# Side-chain edits in a minibinder against cytochrome b562

The target is soluble cytochrome b562 from Providencia, or possibly one domain of it. The site addressed here is almost entirely helical, and the binder is a 63-residue miniprotein with three helices.

Target sequence: MQKKSLPFLFTMGLALCTPPMMAETLSRDMKTLSGTLRTVEQSTDPVQLKDALNVMRAAAQKAQGKTPRKLRGYPQQSPEMQQYRHTYDRLIQQIDEALIYVEQGQIDDAKKVVNNLKITRDLAHKTYR

Starting binder: MSMFDRLYKINDAAYLATNKKQFDEAIAGYKKVRKEVVEDGPEAARKAIDKWIKRSEELKAEK

Structure prediction before any mutation:
């Protein structure tokens, strides 16, 4: 019998959550990207940089899994949706490069990467907002 | 060419891949870099490359 209970309360919360409008949820992800980007541009503290980069990475992954309003109705396998996800793949890889530099104590190199990922984020925001 | 420049080129190759052989070549490229980042390399690099391999395998399955 299925006597295995759900030992974590997470399952109750997930079951009650209706998904919000996708454009609104993507807007929240983009706001998180902007806020964490500001933090990593201004900080030289390795702990703060690592924490902000991890939050940024999670927001980028969430954004990647969504459909922007501009592409509503496009098939998920369409070239347009594939390009959207590829833009976020590039952003995530740049975040990972910055994280690697921060872990190695190479903060100046991490900050150079932050400049590059800002360009990628600005392109994604302009193209898919 | 730095390790990250190699990884970015592999990512672009995986995005442009149109057949399973090209995906396999990109995945093999990631695995080669992964071996170069051995146990004394940064944990963040090992985790990132493993995630990029998984992502490339997902793209291969979609094609």
């Amino acid at each position: 019998m299925q006597k295995k209970s759900l030992p974590f309360l997470f399952t109750m919360g997930l079951a009650l959550c209706t998904p919000p409008m996708m454009a609104e949820t993507l807007s929240r992800d983009m706001k998180t990207l902007s806020g964490t980007l500001r933090t990593v541009e201004q900080s030289t503290d390795p702990v703060q940089l690592k924490d902000a980069l991890n939050v940024m990475r999670a927001a980028a992954q969430k954004a990647q899994g969504k459909t922007p309003r501009k592409l509503r109705g496009y098939p998920q396998q369409s070239p347009e949706m594939q390009q959207y996800r590829h833009t976020y793949d590039r952003l995530i890889q740049q975040i990972d490069e910055a994280l690697i530099y921060v872990e190695q104590g190479q903060i100046d190199d991490a900050k150079k990467v932050v400049n590059n990922l800002k360009i990628t984020r600005d392109l994604a925001h302009k193209t898919y907002r | 060419m730095s390790m990250f420049d190699r990884l970015y080129k592999i990512n672009d190759a995986a995005y442009l891949a149109t057949n399973k052989k090209q995906f396999d070549e990109a995945i093999a490229g990631y695995k080669k870099v992964r071996k170069e980042v051995v146990e004394d390399g940064p944990e963040a690099a090992r985790k990132a490359i493993d995630k990029w391999i998984k992502r490339s395998e997902e793209l291969k399955a979609e094609k």

One end of the target site is polar and charged, with Arg85, His86, Asp89 and Arg90. The surface continues through Gln93, Asp96 and Glu97 to a more hydrophobic patch at Ile100 and Tyr101, bordered by Glu103. The binder meets it mainly with helices 1 and 3.

All structures and outcomes described here are computed predictions, plausible but not verified by measurement. Each variant edits the binder and is compared with the baseline, the best design up to that point.

## 1. Tyr15→Arg/Ala45→Phe

If the binder is edited by Tyr15→Arg/Ala45→Phe, it is predicted to bind much less strongly. In the starting binder, Tyr15 on helix 1 rests against target His86, and Ala45 on helix 3 against target Ile100. The variant cannot be placed reliably on the target. Arginine may be repelled by target Arg90, and phenylalanine may be too bulky for an alanine's space, but the two effects cannot be separated.

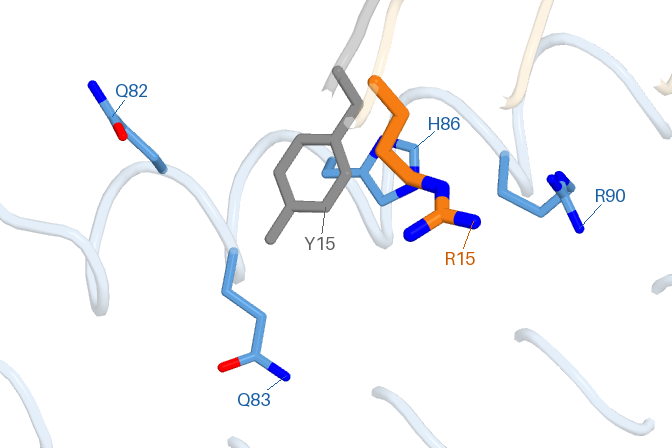
Tyr15→Arg laid onto the earlier complex, with the old side chain gray, the new one orange, and target Gln82, Gln83, His86 and Arg90 blue. These views use one predicted model apiece and draw its polar contacts as dashes; the text counts only contacts that most of the models share.

## 2. Lys51→Arg

The predicted affinity of the Lys51→Arg variant comes out ahead of the baseline. On binder helix 3, Lys51 sits close to the like charge of target Arg57. Arginine has the same neighbor, but lies against it and forms a salt bridge to target Asp96. Its broad guanidinium group probably reaches the carboxylate more readily. Binder Tyr15 and Glu62 also gain hydrogen bonds to target Gln83 and Gln77, respectively. The edit is carried forward.

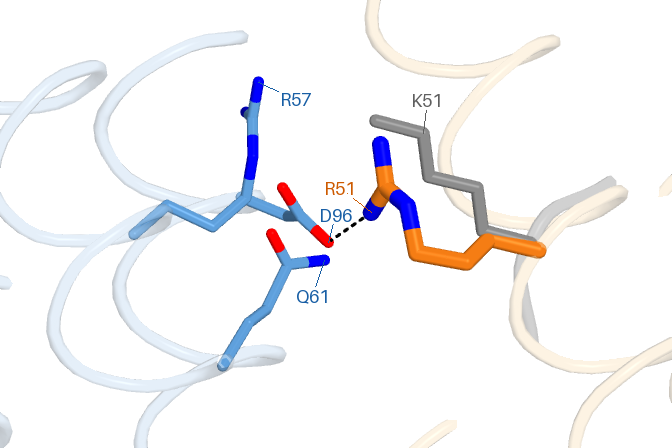
Lys51→Arg with target Arg57, Gln61 and Asp96.

## 3. Ala44→Leu

Incorporating Ala44→Leu is expected to reduce affinity sharply. Binder Ala44, near the start of helix 3, touches target Ile100 and makes a backbone hydrogen bond with target Glu103. Leucine keeps the first contact and reaches target Leu99, but the hydrogen bond disappears, as does that between binder Tyr15 and target Gln83. The larger side chain may hold the helix end away from the surface. Alanine stays.

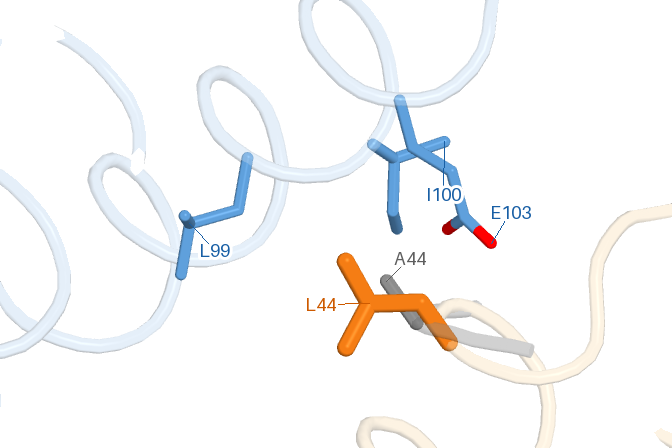
Ala44→Leu with target Leu99, Ile100 and Glu103, the old binder superimposed on the new complex.

## 4. Trp52→His

Trp52→His yields a binder predicted to grip the target far less firmly than the baseline. From binder helix 3, Trp52 lies across target Asp89, Ile92 and Gln93 and hydrogen-bonds to Asp96. Histidine only grazes Gln93, which suggests that its small ring cannot cover the surface spanned by the indole. The edit is dropped.

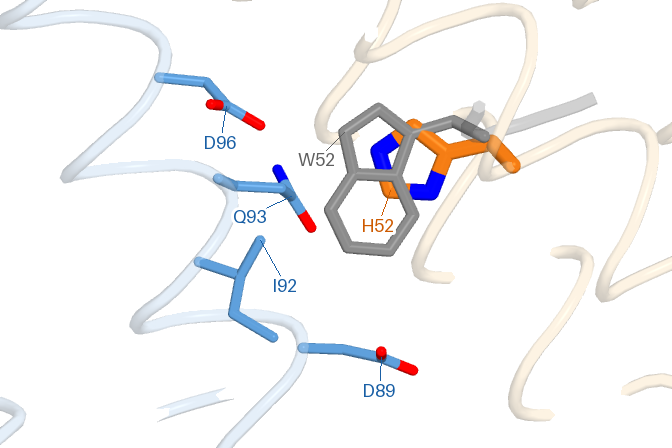
Trp52→His with target Asp89, Ile92, Gln93 and Asp96.

## 5. Arg55→Gln

If the binder takes on Arg55→Gln, its predicted engagement with the target is severely impaired. Binder Arg55, further along helix 3, forms a salt bridge to target Asp89 despite the nearby positive charge of target Arg85. With glutamine, no dependable arrangement of the complex emerges. Loss of the charge pair is the likely cause, and arginine is retained.

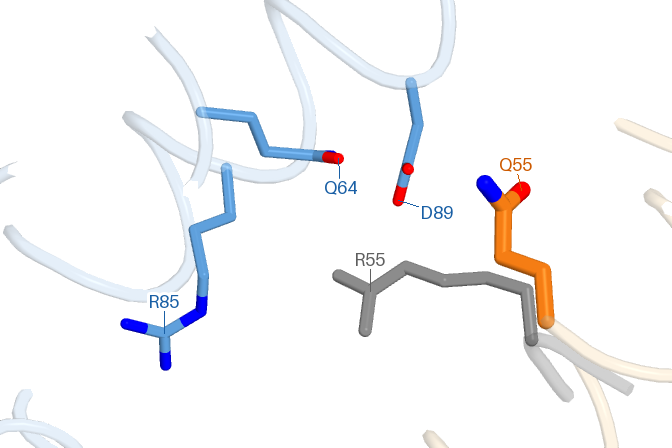
Arg55→Gln overlaid on the earlier complex, with target Gln64, Arg85 and Asp89.

## 6. Ala44→Lys/Trp52→Ser

Edited by Ala44→Lys/Trp52→Ser, the binder is expected to bind much more weakly. In the baseline, Ala44 sits against target Ile100 and Trp52 covers the area around target Gln93. The variant's placement is too uncertain to assign new contacts. Lysine may crowd the helix end while serine leaves the center unfilled, although the share of each is unknown. Neither edit is kept.

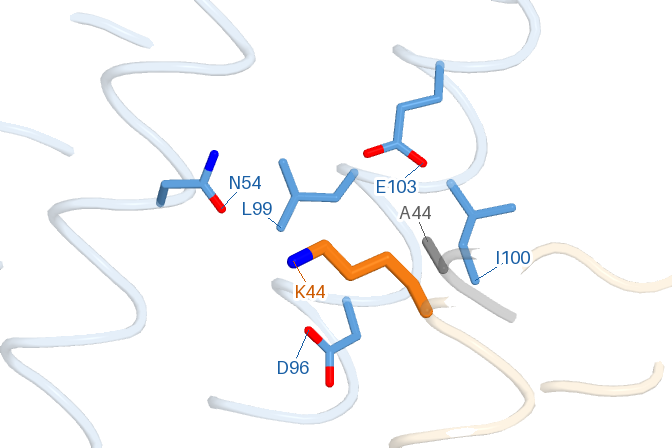
Ala44→Lys with target Asn54, Asp96, Leu99, Ile100 and Glu103.

## 7. Tyr8→Met

The computed affinity of the Tyr8→Met variant comes out far ahead of the baseline. On binder helix 1, Tyr8 contacts target Arg90, Gln93 and Gln94 and hydrogen-bonds to Glu97. Methionine instead settles against target Glu97 and Tyr101, and the whole binder shifts.

Binder Asp5 now hydrogen-bonds to target Tyr101, and binder Asn11 gains a backbone hydrogen bond with target Gln93. Binder Phe4 trades target Glu97 for Gln104, while binder Tyr15 leaves target Gln82 and Gln83. A flexible, nonpolar side chain may let the helix seat better than the rigid ring does, even at the cost of tyrosine's own hydrogen bond. This variant becomes the baseline.

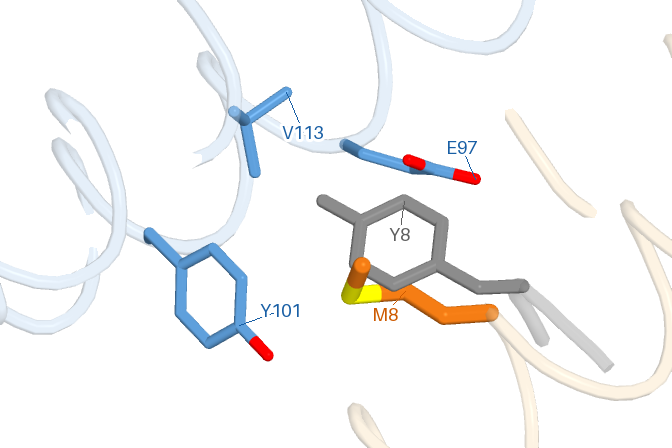
Tyr8→Met with target Glu97, Tyr101 and Val113, the old binder superimposed on the new complex.

## 8. Phe4→Val/Val38→Gly

Phe4→Val/Val38→Gly yields a binder modelled to grip the target more firmly. Binder Phe4, early in helix 1, touches target Ile100 and Gln104, whereas valine fits against Ile100 and Tyr101. Binder position 38 lies in a loop and has no persistent target contact before or after.

Binder Trp52 gains contact with target Glu97 and Ile100 but loses its hydrogen bond to Asp96, and binder Pro42 and Ala44 part from target Gln104 and Leu99, respectively. Compact valine may suit the hydrophobic patch, or glycine may relax the loop. Neither can be credited alone, and both are carried forward.

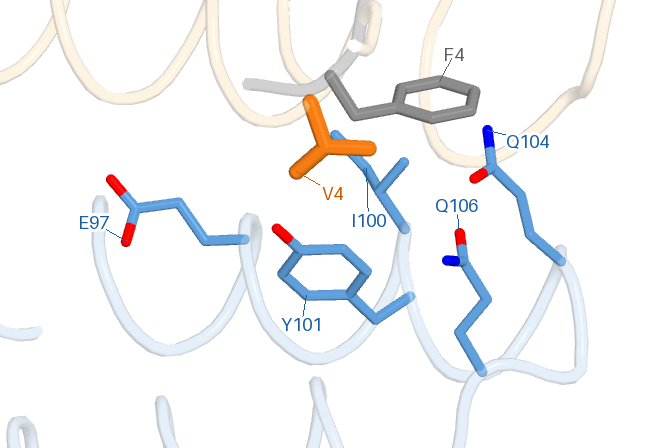
Phe4→Val with target Glu97, Ile100, Tyr101, Gln104 and Gln106.

## 9. Asn11→Gly/Trp52→Lys

Incorporating Asn11→Gly/Trp52→Lys is predicted to lower affinity greatly. Asn11, on binder helix 1, has hydrogen bonds with target Gln93 and Glu97, while glycine merely brushes Gln93. Lysine at binder position 52 still touches target Gln93 and forms a salt bridge to Asp96, but gives up Glu97 and Ile100. Binder Asp5 and Met8 also lose target Tyr101. The new charge pair apparently cannot repay these losses, and the baseline stands.

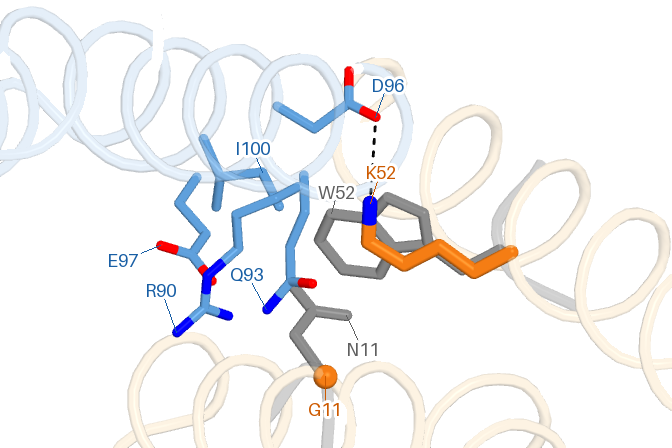
Trp52→Lys and Asn11→Gly with target Arg90, Gln93, Asp96, Glu97 and Ile100.

## 10. Asn11→Arg/Arg55→Gln

If the binder takes on Asn11→Arg/Arg55→Gln, its engagement is expected to be strongly impaired. Binder Arg11 forms a salt bridge to target Glu97 but approaches the like charge of Arg90. Binder Gln55 touches target Asp89 and hydrogen-bonds to Gln93, without the former salt bridge. The bridge from binder Asp12 to target Arg90 is also lost. Since Arg55→Gln is damaging alone in variant 5, it could well account for the result. Both edits are set aside.

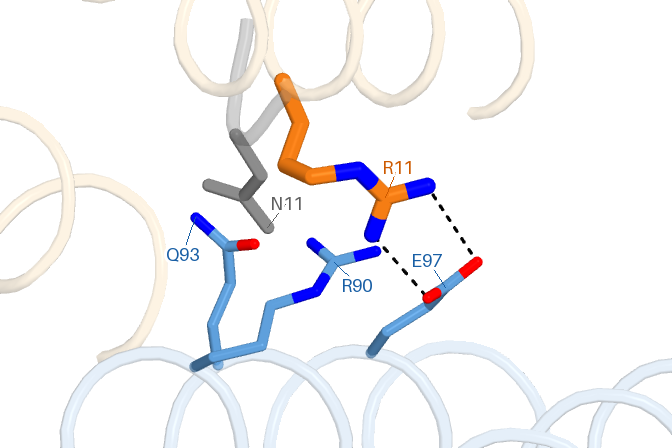
Asn11→Arg with target Arg90, Gln93 and Glu97.

## 11. Arg55→Glu

With the edit Arg55→Glu, the binder is predicted to bind far less strongly. The salt bridge to target Asp89 gives way to two neighboring negative charges, and binder Arg51 no longer rests on target Arg57. Glutamate might seem a good partner for target Arg85, but the neutral and acidic replacements together suggest that Asp89 is the charge to match. Arginine remains.

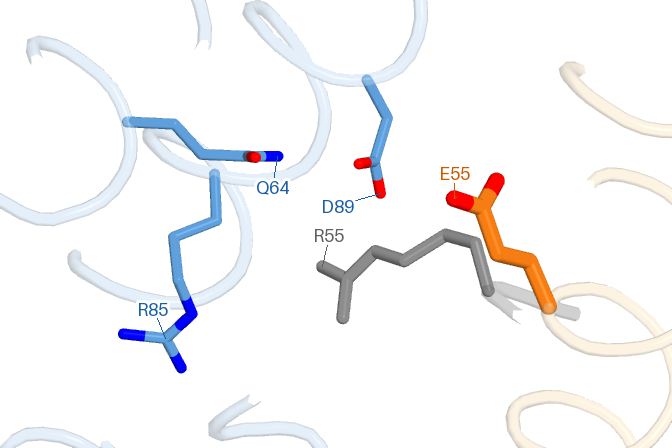
Arg55→Glu with target Gln64, Arg85 and Asp89.

## 12. Arg51→Asp/Trp52→Glu

The modelled affinity of the Arg51→Asp/Trp52→Glu variant falls far behind the baseline. Both original binder residues meet target Asp96, arginine through a salt bridge and tryptophan through packing. The variant has no trustworthy bound structure, but placing carboxylates opposite target Asp96 and Glu97 would plausibly add repulsion to the loss of those contacts. The pair is not kept.

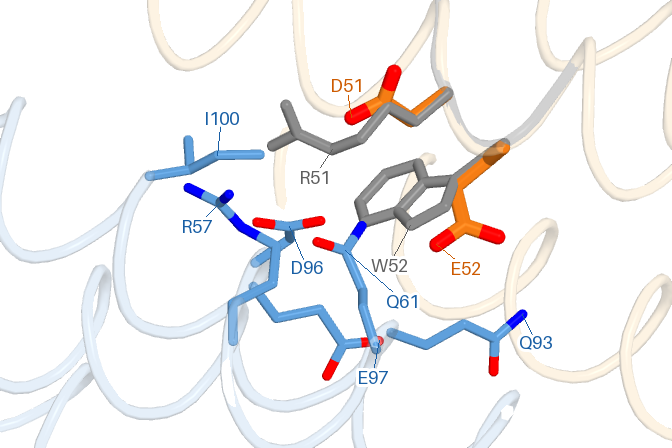
Trp52→Glu and Arg51→Asp overlaid on the earlier complex, with target Arg57, Gln61, Gln93, Asp96, Glu97 and Ile100.

## 13. Tyr15→Glu/Tyr30→Gln

Incorporating Tyr15→Glu/Tyr30→Gln is computed to reduce affinity substantially. Binder Tyr15 lies against target His86 and Arg90, with a backbone hydrogen bond to His86, while glutamate only skims Arg90 and Gln93. On binder helix 2, Tyr30 has a marginal contact with target Gln93 that glutamine does not maintain. Binder Asp5 and Asn11 lose their hydrogen bonds to the target, though Trp52 regains its own. The Tyr15 ring seems the greater loss, but neither edit is tested alone. Both tyrosines stay.

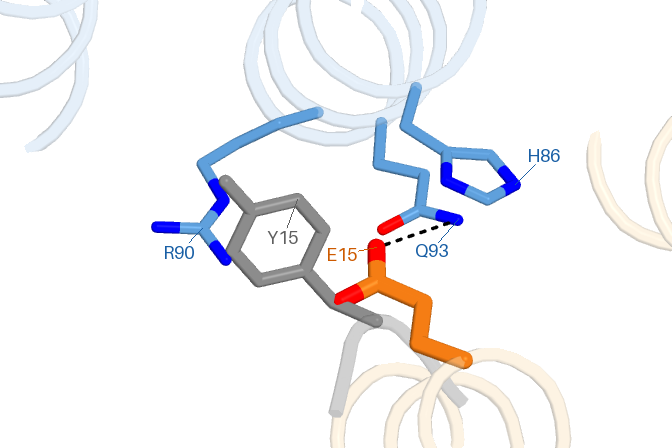
Tyr15→Glu with target His86, Arg90 and Gln93.

## 14. Asp5→Tyr/Glu43→Gln

Asp5→Tyr/Glu43→Gln yields a binder expected to grip the target about as firmly as the baseline. At binder position 5, on helix 1, the hydrogen bond to target Tyr101 becomes a faint contact, and binder Trp52 slips off target Ile100. At the start of binder helix 3, position 43 keeps its hydrogen bond with target Glu103, probably because a backbone bond depends little on the side chain. The baseline is unchanged.

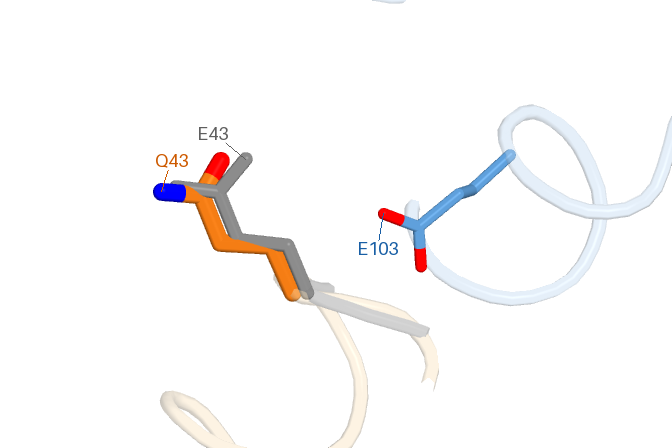
Glu43→Gln with target Glu103.

## 15. Trp52→Lys

If the binder takes on Trp52→Lys, its predicted engagement is greatly weakened. Tryptophan spans target Gln93, Asp96, Glu97 and Ile100, whereas lysine touches and hydrogen-bonds to Gln93 alone. The binder shifts, and its Asp5 and Met8 lose target Tyr101. Isolated from its partner in variant 9, this edit suggests that a slender, charged chain cannot replace a broad ring. Tryptophan is retained.

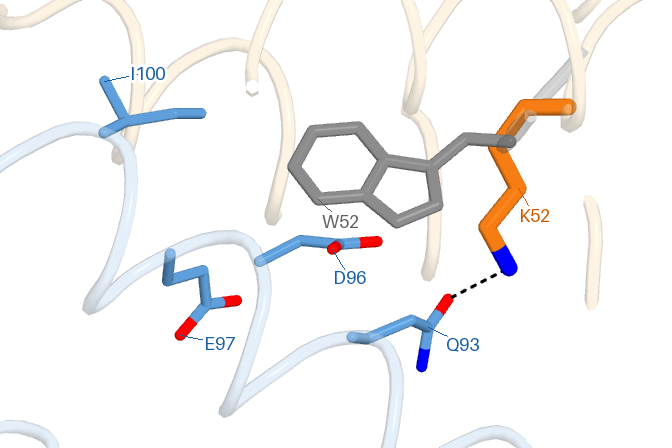
Trp52→Lys with target Gln93, Asp96, Glu97 and Ile100.

## 16. Asn11→Arg/Val37→Ile

Edited by Asn11→Arg/Val37→Ile, the binder is predicted to bind about as strongly as the baseline. Binder Arg11 exchanges asparagine's hydrogen bonds for a salt bridge to target Glu97, still touching Gln93 but nearing the positive Arg90. Position 37, on binder helix 2, makes no lasting target contact in either form. Binder Asp5 and Met8 lose target Tyr101, while binder Trp52 regains its hydrogen bond to target Asp96. Gains and losses appear to balance, which further implicates Arg55→Gln in variant 10. The edits are not carried forward.

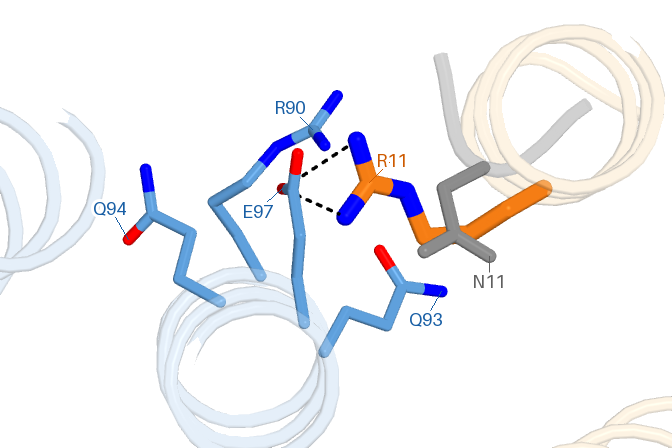
Asn11→Arg with target Arg90, Gln93, Gln94 and Glu97.

## What the target wants from a binder

The best design is variant 8, which carries Phe4→Val/Tyr8→Met/Val38→Gly/Lys51→Arg. It is predicted to bind far better than the starting binder, and its interface is modelled with confidence.

Final binder: MSMVDRLMKINDAAYLATNKKQFDEAIAGYKKVRKEVGEDGPEAARKAIDRWIKRSEELKAEK

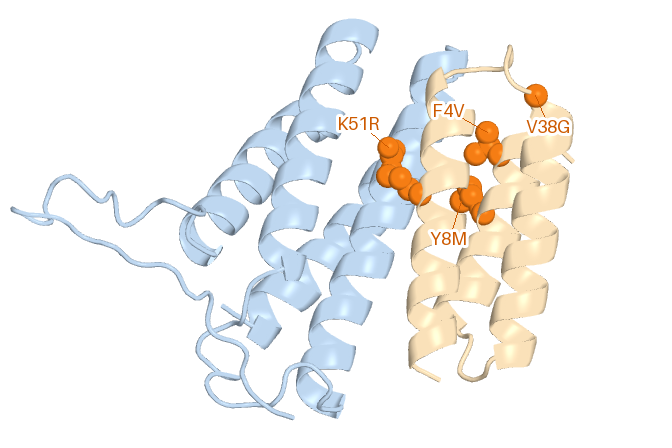
The final complex, with the target pale blue, the binder pale orange, and side chains that differ from the start as orange spheres.

On binder helix 3, the predictions favor a broad aromatic side chain flanked by positive charges: Trp52 over target Gln93 to Ile100, Arg51 paired with target Asp96, and Arg55 paired with target Asp89. They also favor small residues where this helix meets target Ile100 and Glu103, with direct evidence for binder Ala44 and only a combined edit for Ala45.

On binder helix 1, they favor flexible, nonpolar Met8 against target Glu97 and Tyr101. Combined edits give more tentative support to binder Val4 at the hydrophobic patch, a polar residue at position 11 that reaches target Glu97, and binder Tyr15 against target His86 and Arg90. Binder positions 5, 37 and 43 appear to tolerate the replacements tried.

The changes to avoid, according to these predictions, are smaller or charged residues at binder position 52, loss of the positive charge at 55, added bulk at 44, and acidic side chains facing the target's aspartates.